# Covering the Asp51 strand and Arg92 loop of a carbohydrate-binding domain

The target surface is a patch of strands edged by loops. It offers a few greasy side chains, several glycines, one exposed acid, and arginines spread around the rim. It belongs to a carbohydrate binding domain-containing protein from Cyanobacteriota, and the binder is a 63-residue helical minibinder. The structures here are predicted, and every binding label is derived from how those predicted interfaces score; nothing was measured.

Target sequence: MHTQLEKSRSRGYGGVLSLMTLVVGMGAPAFAQSAAPVVVFGDRSLSSGFDLGLDTANGTRNWARVGNDGLCLNYPGGQAWGAAFVTVGAPRRTGRTGRDFSATRTLSFEMKGQRGNESVQVAIKDATDADNGRETRVPVTNLTTAWKKYDIPLAQFRTADLKTVYVPFQAVFGNAPANVCVRNIRYVN

Starting binder, the first reference: DDDEDDDDLRIAQAMFIRAAKRRAKALGLEYDPRAVRRFMANRSSSEIVSAMSMDDEEFQSIL

Folding the sequences together gives this model.
């Protein structure tokens, strides 16, 4: 009978400790709530705090425009590479500003081909990226002339530190010409 | 069509102006709205969008 009395005493202590544990536990999970979306490019233009860079192997200019169809890229091809990239602040080679996007899980955007059947690689970069072409790129292929929504888990961008994102969206092209439009670029849960 | 082109130009200009104000502040330069307007005059929407890629030396030269 002595062993059962000791077990009964242990149950008495659990009640008081459970109350204190519940108070501590209730405080910890408050940050599981989803973050507000971060809009990088809205319906027709960049959100405040973001800029745009263009670069190609041959120094091609004037192949991007903004308007009713969002950001439209008329990449001419005929060169090894081209990129259009959104930046946090002005495009820079050094002294880059990083922004913390780590509260979000998904890069979301709408994209269409201006002619259909276009392909593009989507990437992001953090502020320390070496600009050596080794950033993770996610292909978006067989574009239609109708707007479609694309959701890319940020975990797929293995090379980028989400706490210091400098290029929150990059479209990368190769030798082939491509004519694409993108809009509503967002970081969401 | 002409109205659509004007909207595209206005959007590109507004985007460039916001970027230029921010960039001037970041560089410790005085923002000159007349210089920025002169730069954008006679430029198309795509020329203005492309100009957002200018380096700091080029940007300073338009002010």

In the starting model, helix 1 of the binder lies along target residues Arg44 to Asp51. Its Met15 packs on Ser45, Leu46 and Val66, Ile11 on Arg44 and Val66, and Arg22 forms a salt bridge with Asp51. Helix 3 covers Gly53 and the stretch from Asn62 to Val66, using Ser46, Val49, Ser50, Met52 and Ser53. In helix 4, Asp56 forms a salt bridge with Arg92. Each variant below is compared with the reference, meaning the best design up to that point.

## The Gly53 strand and the Asn62 loop

The first variant was I17T/S53A, with one edit in helix 1 and one in helix 3. Predicted binding was reduced, so the reference stayed. Ser53 had packed on target Gly53; Ala53 still did, and added Leu54. Residue 17 touched nothing steadily before or after. These contacts do not explain the drop.

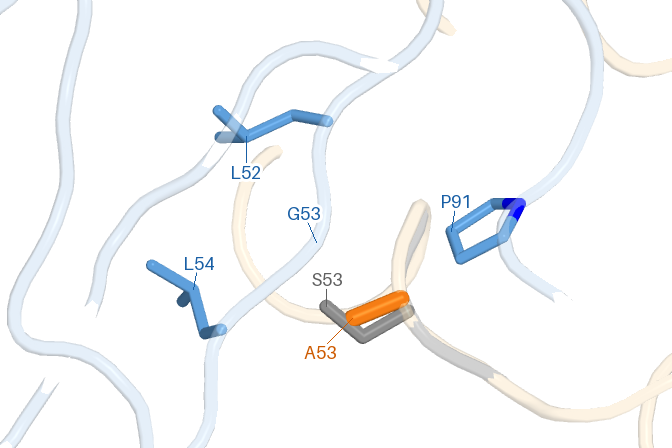
Close-up of S53A, with the old side chain gray, the new one orange, and target residues including Gly53 and Leu54 blue. Dashes in these pictures mark polar contacts in a single prediction; the discussion ignores those that don't recur across predictions.

Variant R22M/E47M changed helix 1 and helix 3. Its predicted affinity fell sharply, and the reference was kept. Arg22 had packed on target Gly49 and paired with Asp51, while Glu47 only grazed Asn62. The variant could not be placed with confidence. A likely factor is that Met22 has no charge to offer Asp51, though the two edits were not separated.

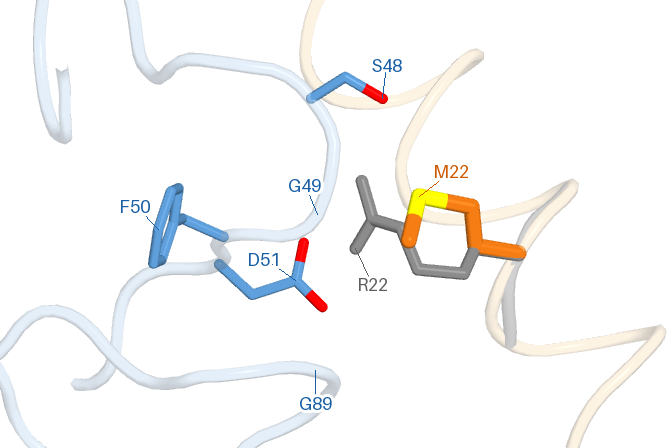
Close-up of R22M, the variant laid onto the earlier design's pose, near target Gly49 and Asp51.

Variant E47Q/Q60R paired a helix 3 edit with one in helix 4. Predicted binding was essentially unchanged, and neither edit was carried forward. Gln47 packed on target Asn62, which Glu47 had met only lightly; residue 60 had no steady contact in either form. Gln is close to Glu in size and still polar, which may be why the swap was tolerated.

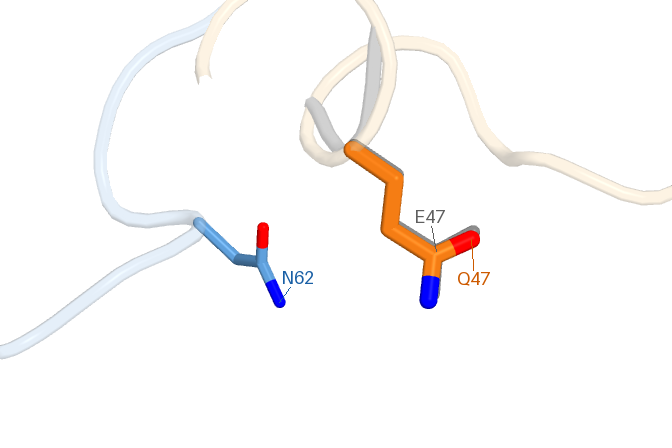
Close-up of E47Q beside target Asn62.

Variant E47Y/M52A put both edits in helix 3. It ranked far lower in the predictions, leaving the reference in place. Met52 had packed on target Asp51, and Glu47 sat at the margin of Asn62. No reliable placement came out of the model. Ala52 is much smaller than Met and probably gives up packing, but Tyr47 could equally be at fault.

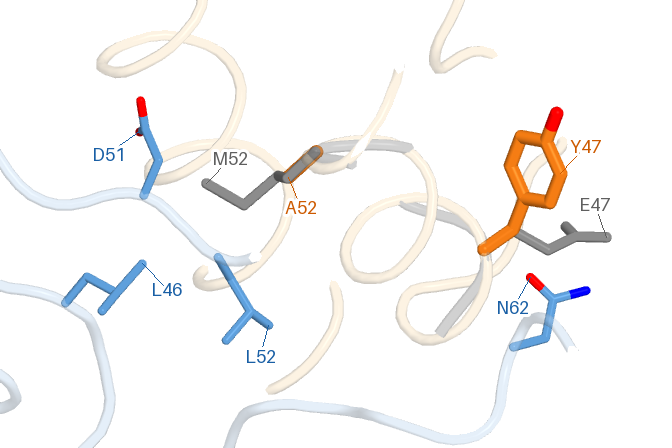
Close-up of E47Y and M52A, the variant laid onto the earlier design's pose, near target Asp51 and Asn62.

## The Val66 side and the middle of helix 3

Variant M15W/A26N changed two helix 1 positions. The pair was predicted to be strongly damaging, and the reference held. Trp15 kept Met15's contacts with target Ser45, Leu46 and Val66 and added Phe41 and Leu52. Asn26 lost a slight touch on Arg92. More contact did not mean a better rank here, and the contacts do not say why.

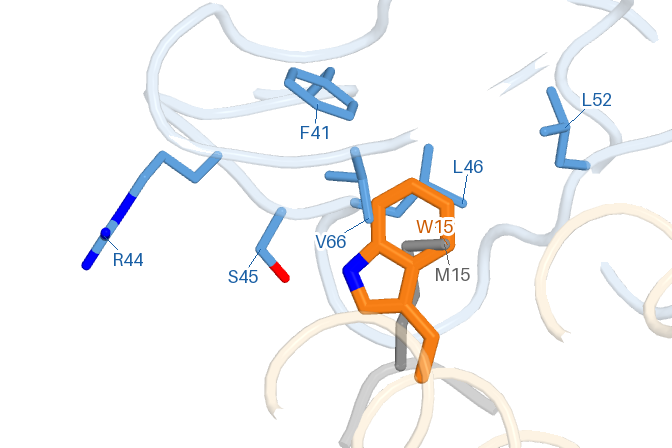
Close-up of M15W among target residues including Phe41, Leu46 and Val66.

Variant S45R/S50D edited helix 3 twice. Predicted binding was greatly reduced, so the reference did not change. Ser45 had brushed target Arg65 and Val66, and Ser50 had packed on Asn62. The altered binder had no trustworthy position. Arg45 would bring a positive charge towards Arg65, a plausible source of repulsion, though Asp50 may also have contributed.

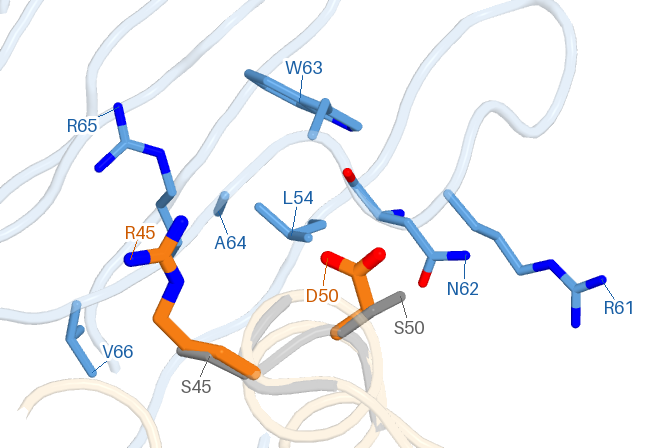
Close-up of S45R and S50D, the variant laid onto the earlier design's pose, near target Asn62 and Arg65.

Variant V49Q/S53W also placed both edits in helix 3. Predicted affinity fell a long way, and the reference remained. Val49 had packed on target Ala64 and Val66, and Ser53 on Gly53. With both replaced, the modelled contacts were too uncertain to read. Trp is far bulkier than Ser, so crowding at position 53 is one possible cause; the polar Gln49 is another.

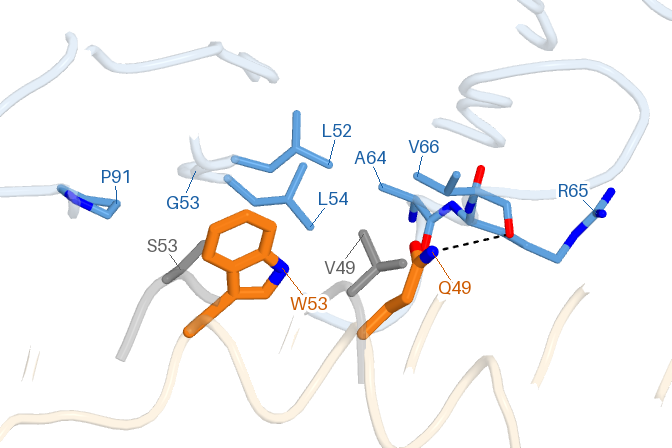
Close-up of V49Q and S53W near target Gly53, Ala64 and Val66.

Variant A12Y/D56E joined a helix 1 edit to one in helix 4. It was predicted to be heavily damaging and was not carried forward. Ala12 had sat lightly against target Val66, while Asp56 had paired with Arg92. The predicted interface became unreliable. Glu56 keeps the negative charge, so the large Tyr12 is the more obvious suspect, but no variant tested it alone.

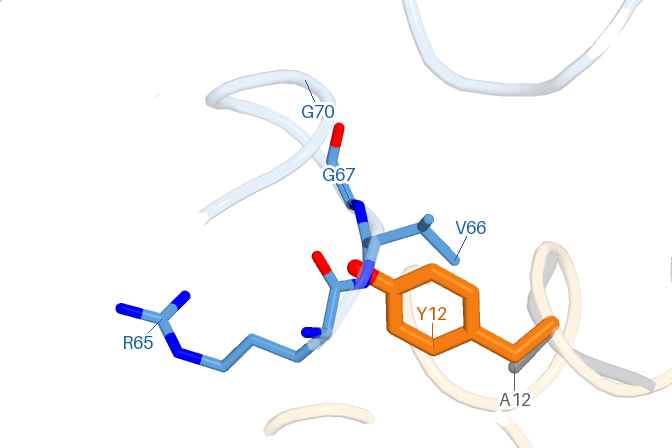
Close-up of A12Y, the variant laid onto the earlier design's pose, near target Val66 and Gly67.

Variant V49Y/D56Y changed helix 3 and helix 4. It ranked far below the reference in the predictions, and the reference was retained. Val49 had packed on target Ala64 and Val66, and Asp56 had formed a salt bridge with Arg92; the new binder had no dependable pose. Tyr56 carries no charge to answer Arg92, which probably counted against it.

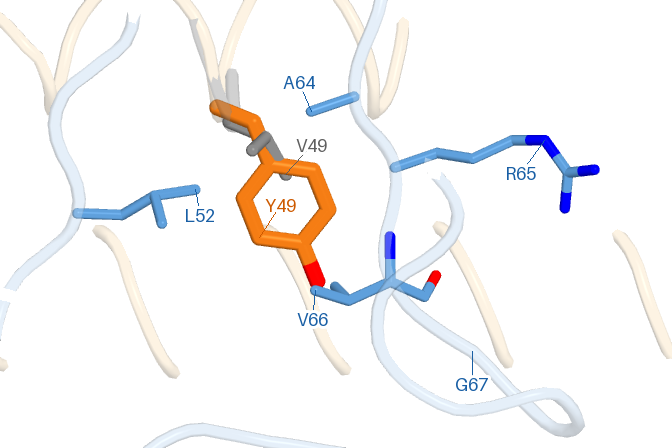
Close-up of V49Y, the variant laid onto the earlier design's pose, near target Ala64 and Val66.

## Around Asp51, Ala90 and Arg92

Variant A19T/R23W edited helix 1 twice. Predicted binding was far weaker, and the reference stood. Thr19 gained a hydrogen bond to target Asp51, which Ala19 had only grazed, and Trp23 packed on Ala90 just as Arg23 had. On contacts alone this looks no worse, so the steep fall is unexplained.

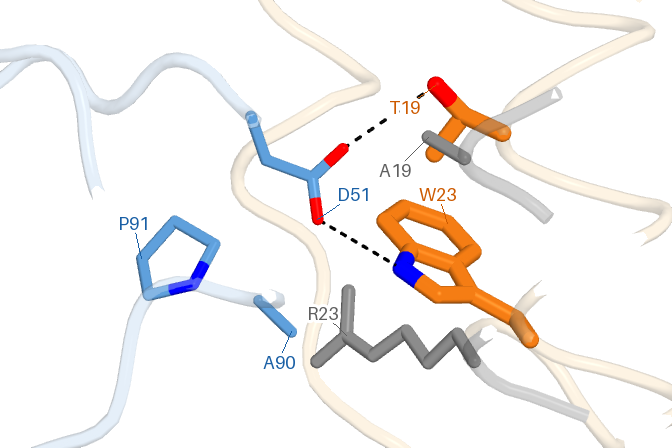
Close-up of A19T and R23W near target Asp51 and Ala90.

Variant L27F/M52K combined edits in helix 1 and helix 3. Predicted affinity dropped steeply, with no change of reference. Leu27 had lightly touched target Arg92, and Met52 had packed on Asp51. The variant's contacts could not be assigned with confidence. Lys52 has a charge opposite to Asp51's, so simple electrostatics does not account for the result.

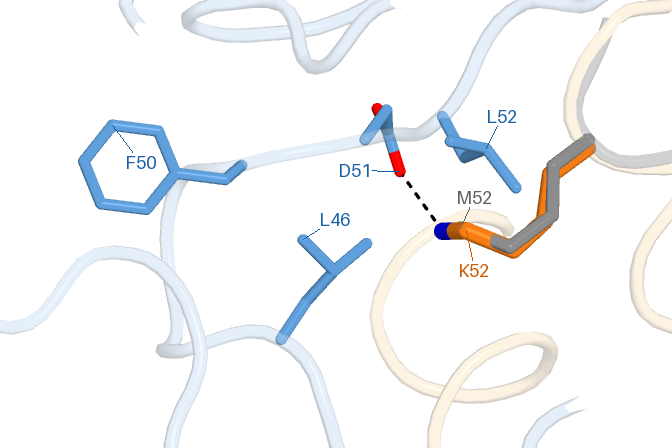
Close-up of M52K near target Asp51 and Leu52.

Variant R23L/D56N touched helix 1 and helix 4. The predictions ranked it far lower, and both edits were dropped. Leu23 was left with only a slight touch on target Ala90, where Arg23 had packed, and Asn56 lost the salt bridge with Arg92. Losing the negative charge at position 56 is a reasonable explanation, although the Leu23 edit came with it.

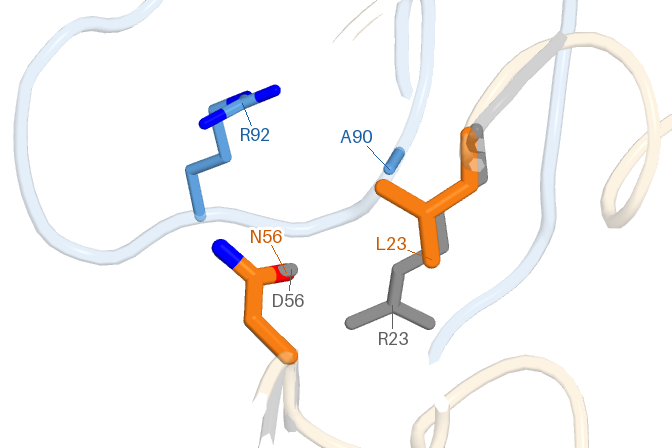
Close-up of R23L and D56N, the old binder laid onto the new pose, near target Ala90 and Arg92.

Variant S45V/E47R returned to helix 3. It was predicted to be strongly damaging, and the reference persisted. Ser45 had skimmed target Arg65 and Val66, and Glu47 had skimmed Asn62; neither replacement could be placed securely. Arg47 adds positive charge near a stretch that already holds Arg61 and Arg65, which may have hurt.

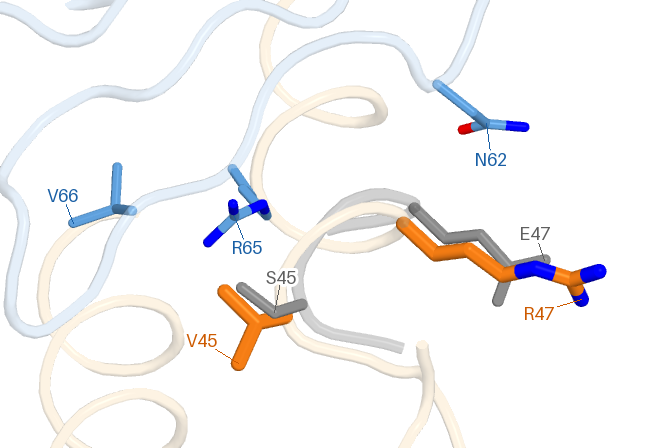
Close-up of S45V and E47R near target Asn62, Arg65 and Val66.

Variant A19V/R22L edited helix 1 on the side facing Asp51. Predicted binding was greatly reduced, and the reference was unchanged. Val19 packed on target Asp51, and Ser50 gained a hydrogen bond to the backbone of Asn62. Against that, Leu22 lost the salt bridge with Asp51 and merely grazed Ser48 and Gly49, while Met52 lost its packing on Asp51. The missing charge at position 22 is the likeliest reason.

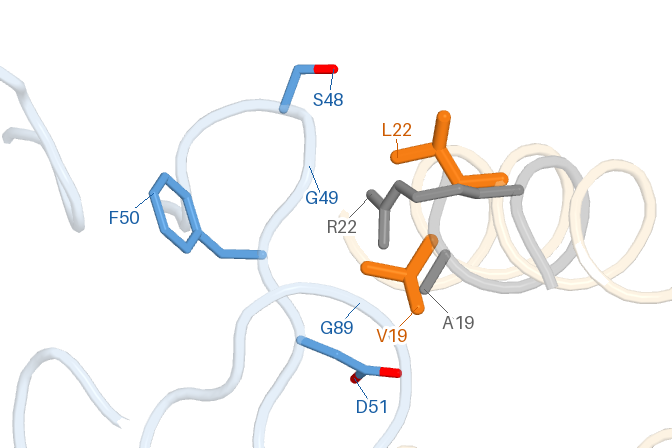
Close-up of A19V and R22L near target Gly49 and Asp51.

## Arg44 and the length of helix 1

Variant D7E/R18E changed two charged residues in helix 1. Predicted binding was improved, and both edits were carried into a new reference. Arg18 had hydrogen bonded to target Ser45 and to the backbone of Leu46; Glu18 had no steady contact. Glu7, however, packed on Arg44 and formed a salt bridge with it, where Asp7 had touched nothing steadily. Ser50 also gained a hydrogen bond to the backbone of Asn62. The extra length of Glu probably helped it reach Arg44, but the edits were not tested apart.

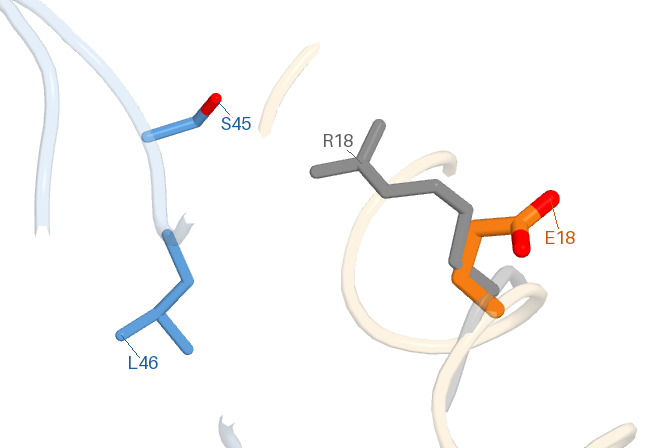
Close-up of R18E near target Ser45 and Leu46.

Variant I11L/S50G, built on that reference, edited helix 1 and helix 3. It was predicted to be advantageous, and it became the reference in turn. Ile11 had packed on target Arg44, Ser45 and Val66; Leu11 packed on Arg44 and Gly67. Ser50 gave up its packing on Asn62 and its hydrogen bond to that residue's backbone, while the backbone of Gly50 hydrogen bonded to Arg61. Elsewhere, Ser53 gained a hydrogen bond to the backbone of Leu54, Glu58 a salt bridge with Arg61, and Val49 lost Val66. The new charge pair may account for part of the gain.

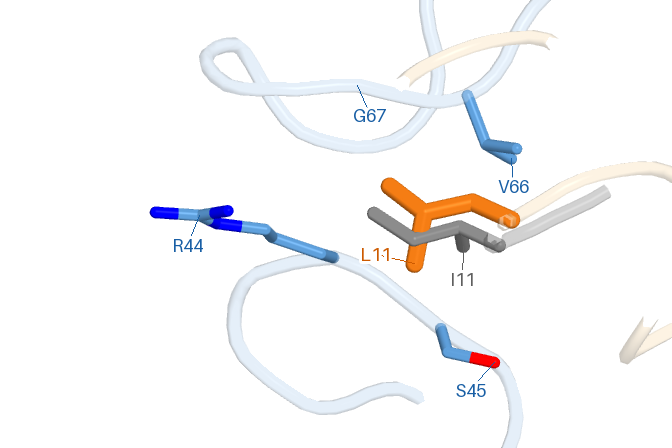
Close-up of I11L near target Arg44, Val66 and Gly67.

Variant D8Q/A14N put two more edits in helix 1. Predicted affinity fell heavily, and the reference was kept. Asp8 had lain lightly against target Arg65, Val66, Gly67 and Asn68, and Ala14 had no steady contact. The model no longer settled on a clear arrangement. Gln8 lacks the negative charge that could favor Arg65, a possible cause.

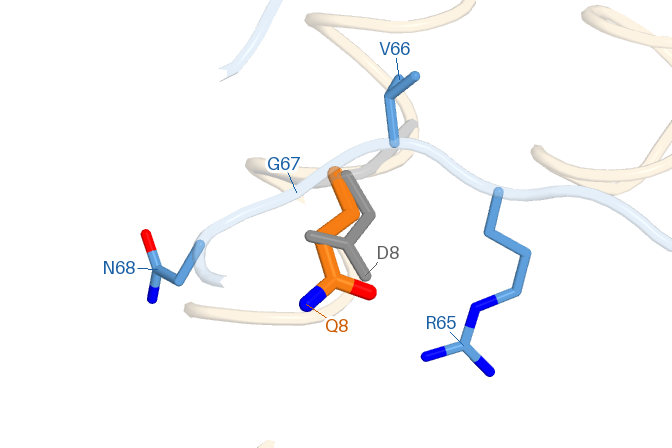
Close-up of D8Q, the variant laid onto the earlier design's pose, near target Arg65 and Gly67.

Variant A19S/A35K changed helix 1 and helix 2. Predicted binding was unchanged, and neither edit was adopted. Ser19 gained a hydrogen bond to target Asp51, residue 35 stayed clear of the target, and Glu47 lost its packing on Asn62. The gain and the loss may roughly cancel.

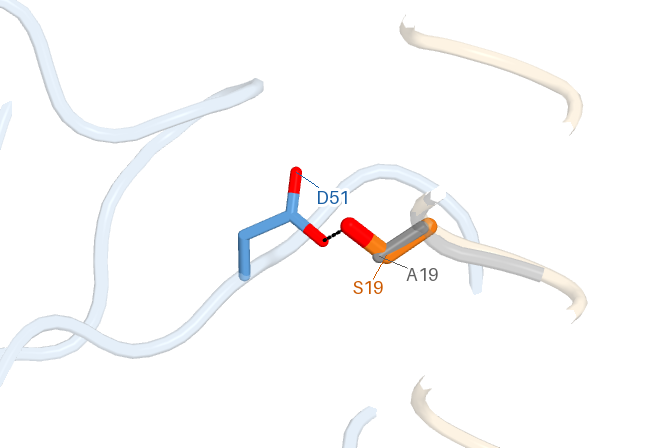
Close-up of A19S beside target Asp51.

## The assembled interface

The best design overall was therefore the reference carrying D7E/R18E/I11L/S50G, predicted to bind better than the starting binder.

Best design: DDDEDDEDLRLAQAMFIEAAKRRAKALGLEYDPRAVRRFMANRSSSEIVGAMSMDDEEFQSIL

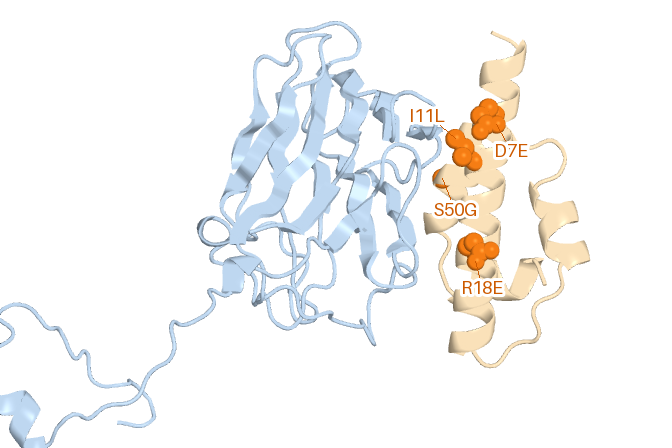
The whole complex, target pale blue and binder pale orange, with the side chains that differ from the start as orange spheres.

## What this surface asks of a binder

The predictions favor matching charge around the rim. Arg22 suits target Asp51, and both uncharged replacements ranked far lower, though each had a partner edit. Asp56 pairs with Arg92; every variant with a change there fell sharply, again always in company. Glu7 for Arg44 and Glu58 for Arg61 belong to the best design, as does a lightly placed acid at position 8.

Between these charges, the predictions favor side chains of moderate size: Leu11, Met15, Val49 and Met52. Trp15, despite its added contacts, came with a large predicted loss. Ser53 and Gly50 sit close to the target, and a small residue looks the safer choice at both, although even Ala53 came with a reduced rank. Ala19 can become Ser with little predicted effect, while Thr and Val appeared only in pairs that ranked far lower. Position 47 tolerated Gln, but Met, Tyr and Arg all came with large losses.

What to avoid, on this evidence, is added positive charge near Arg61 and Arg65, bulk where helix 3 meets Gly53, and the assumption that one more contact means a better predicted rank. Since every edit was tested in a pair, single-residue blame remains provisional.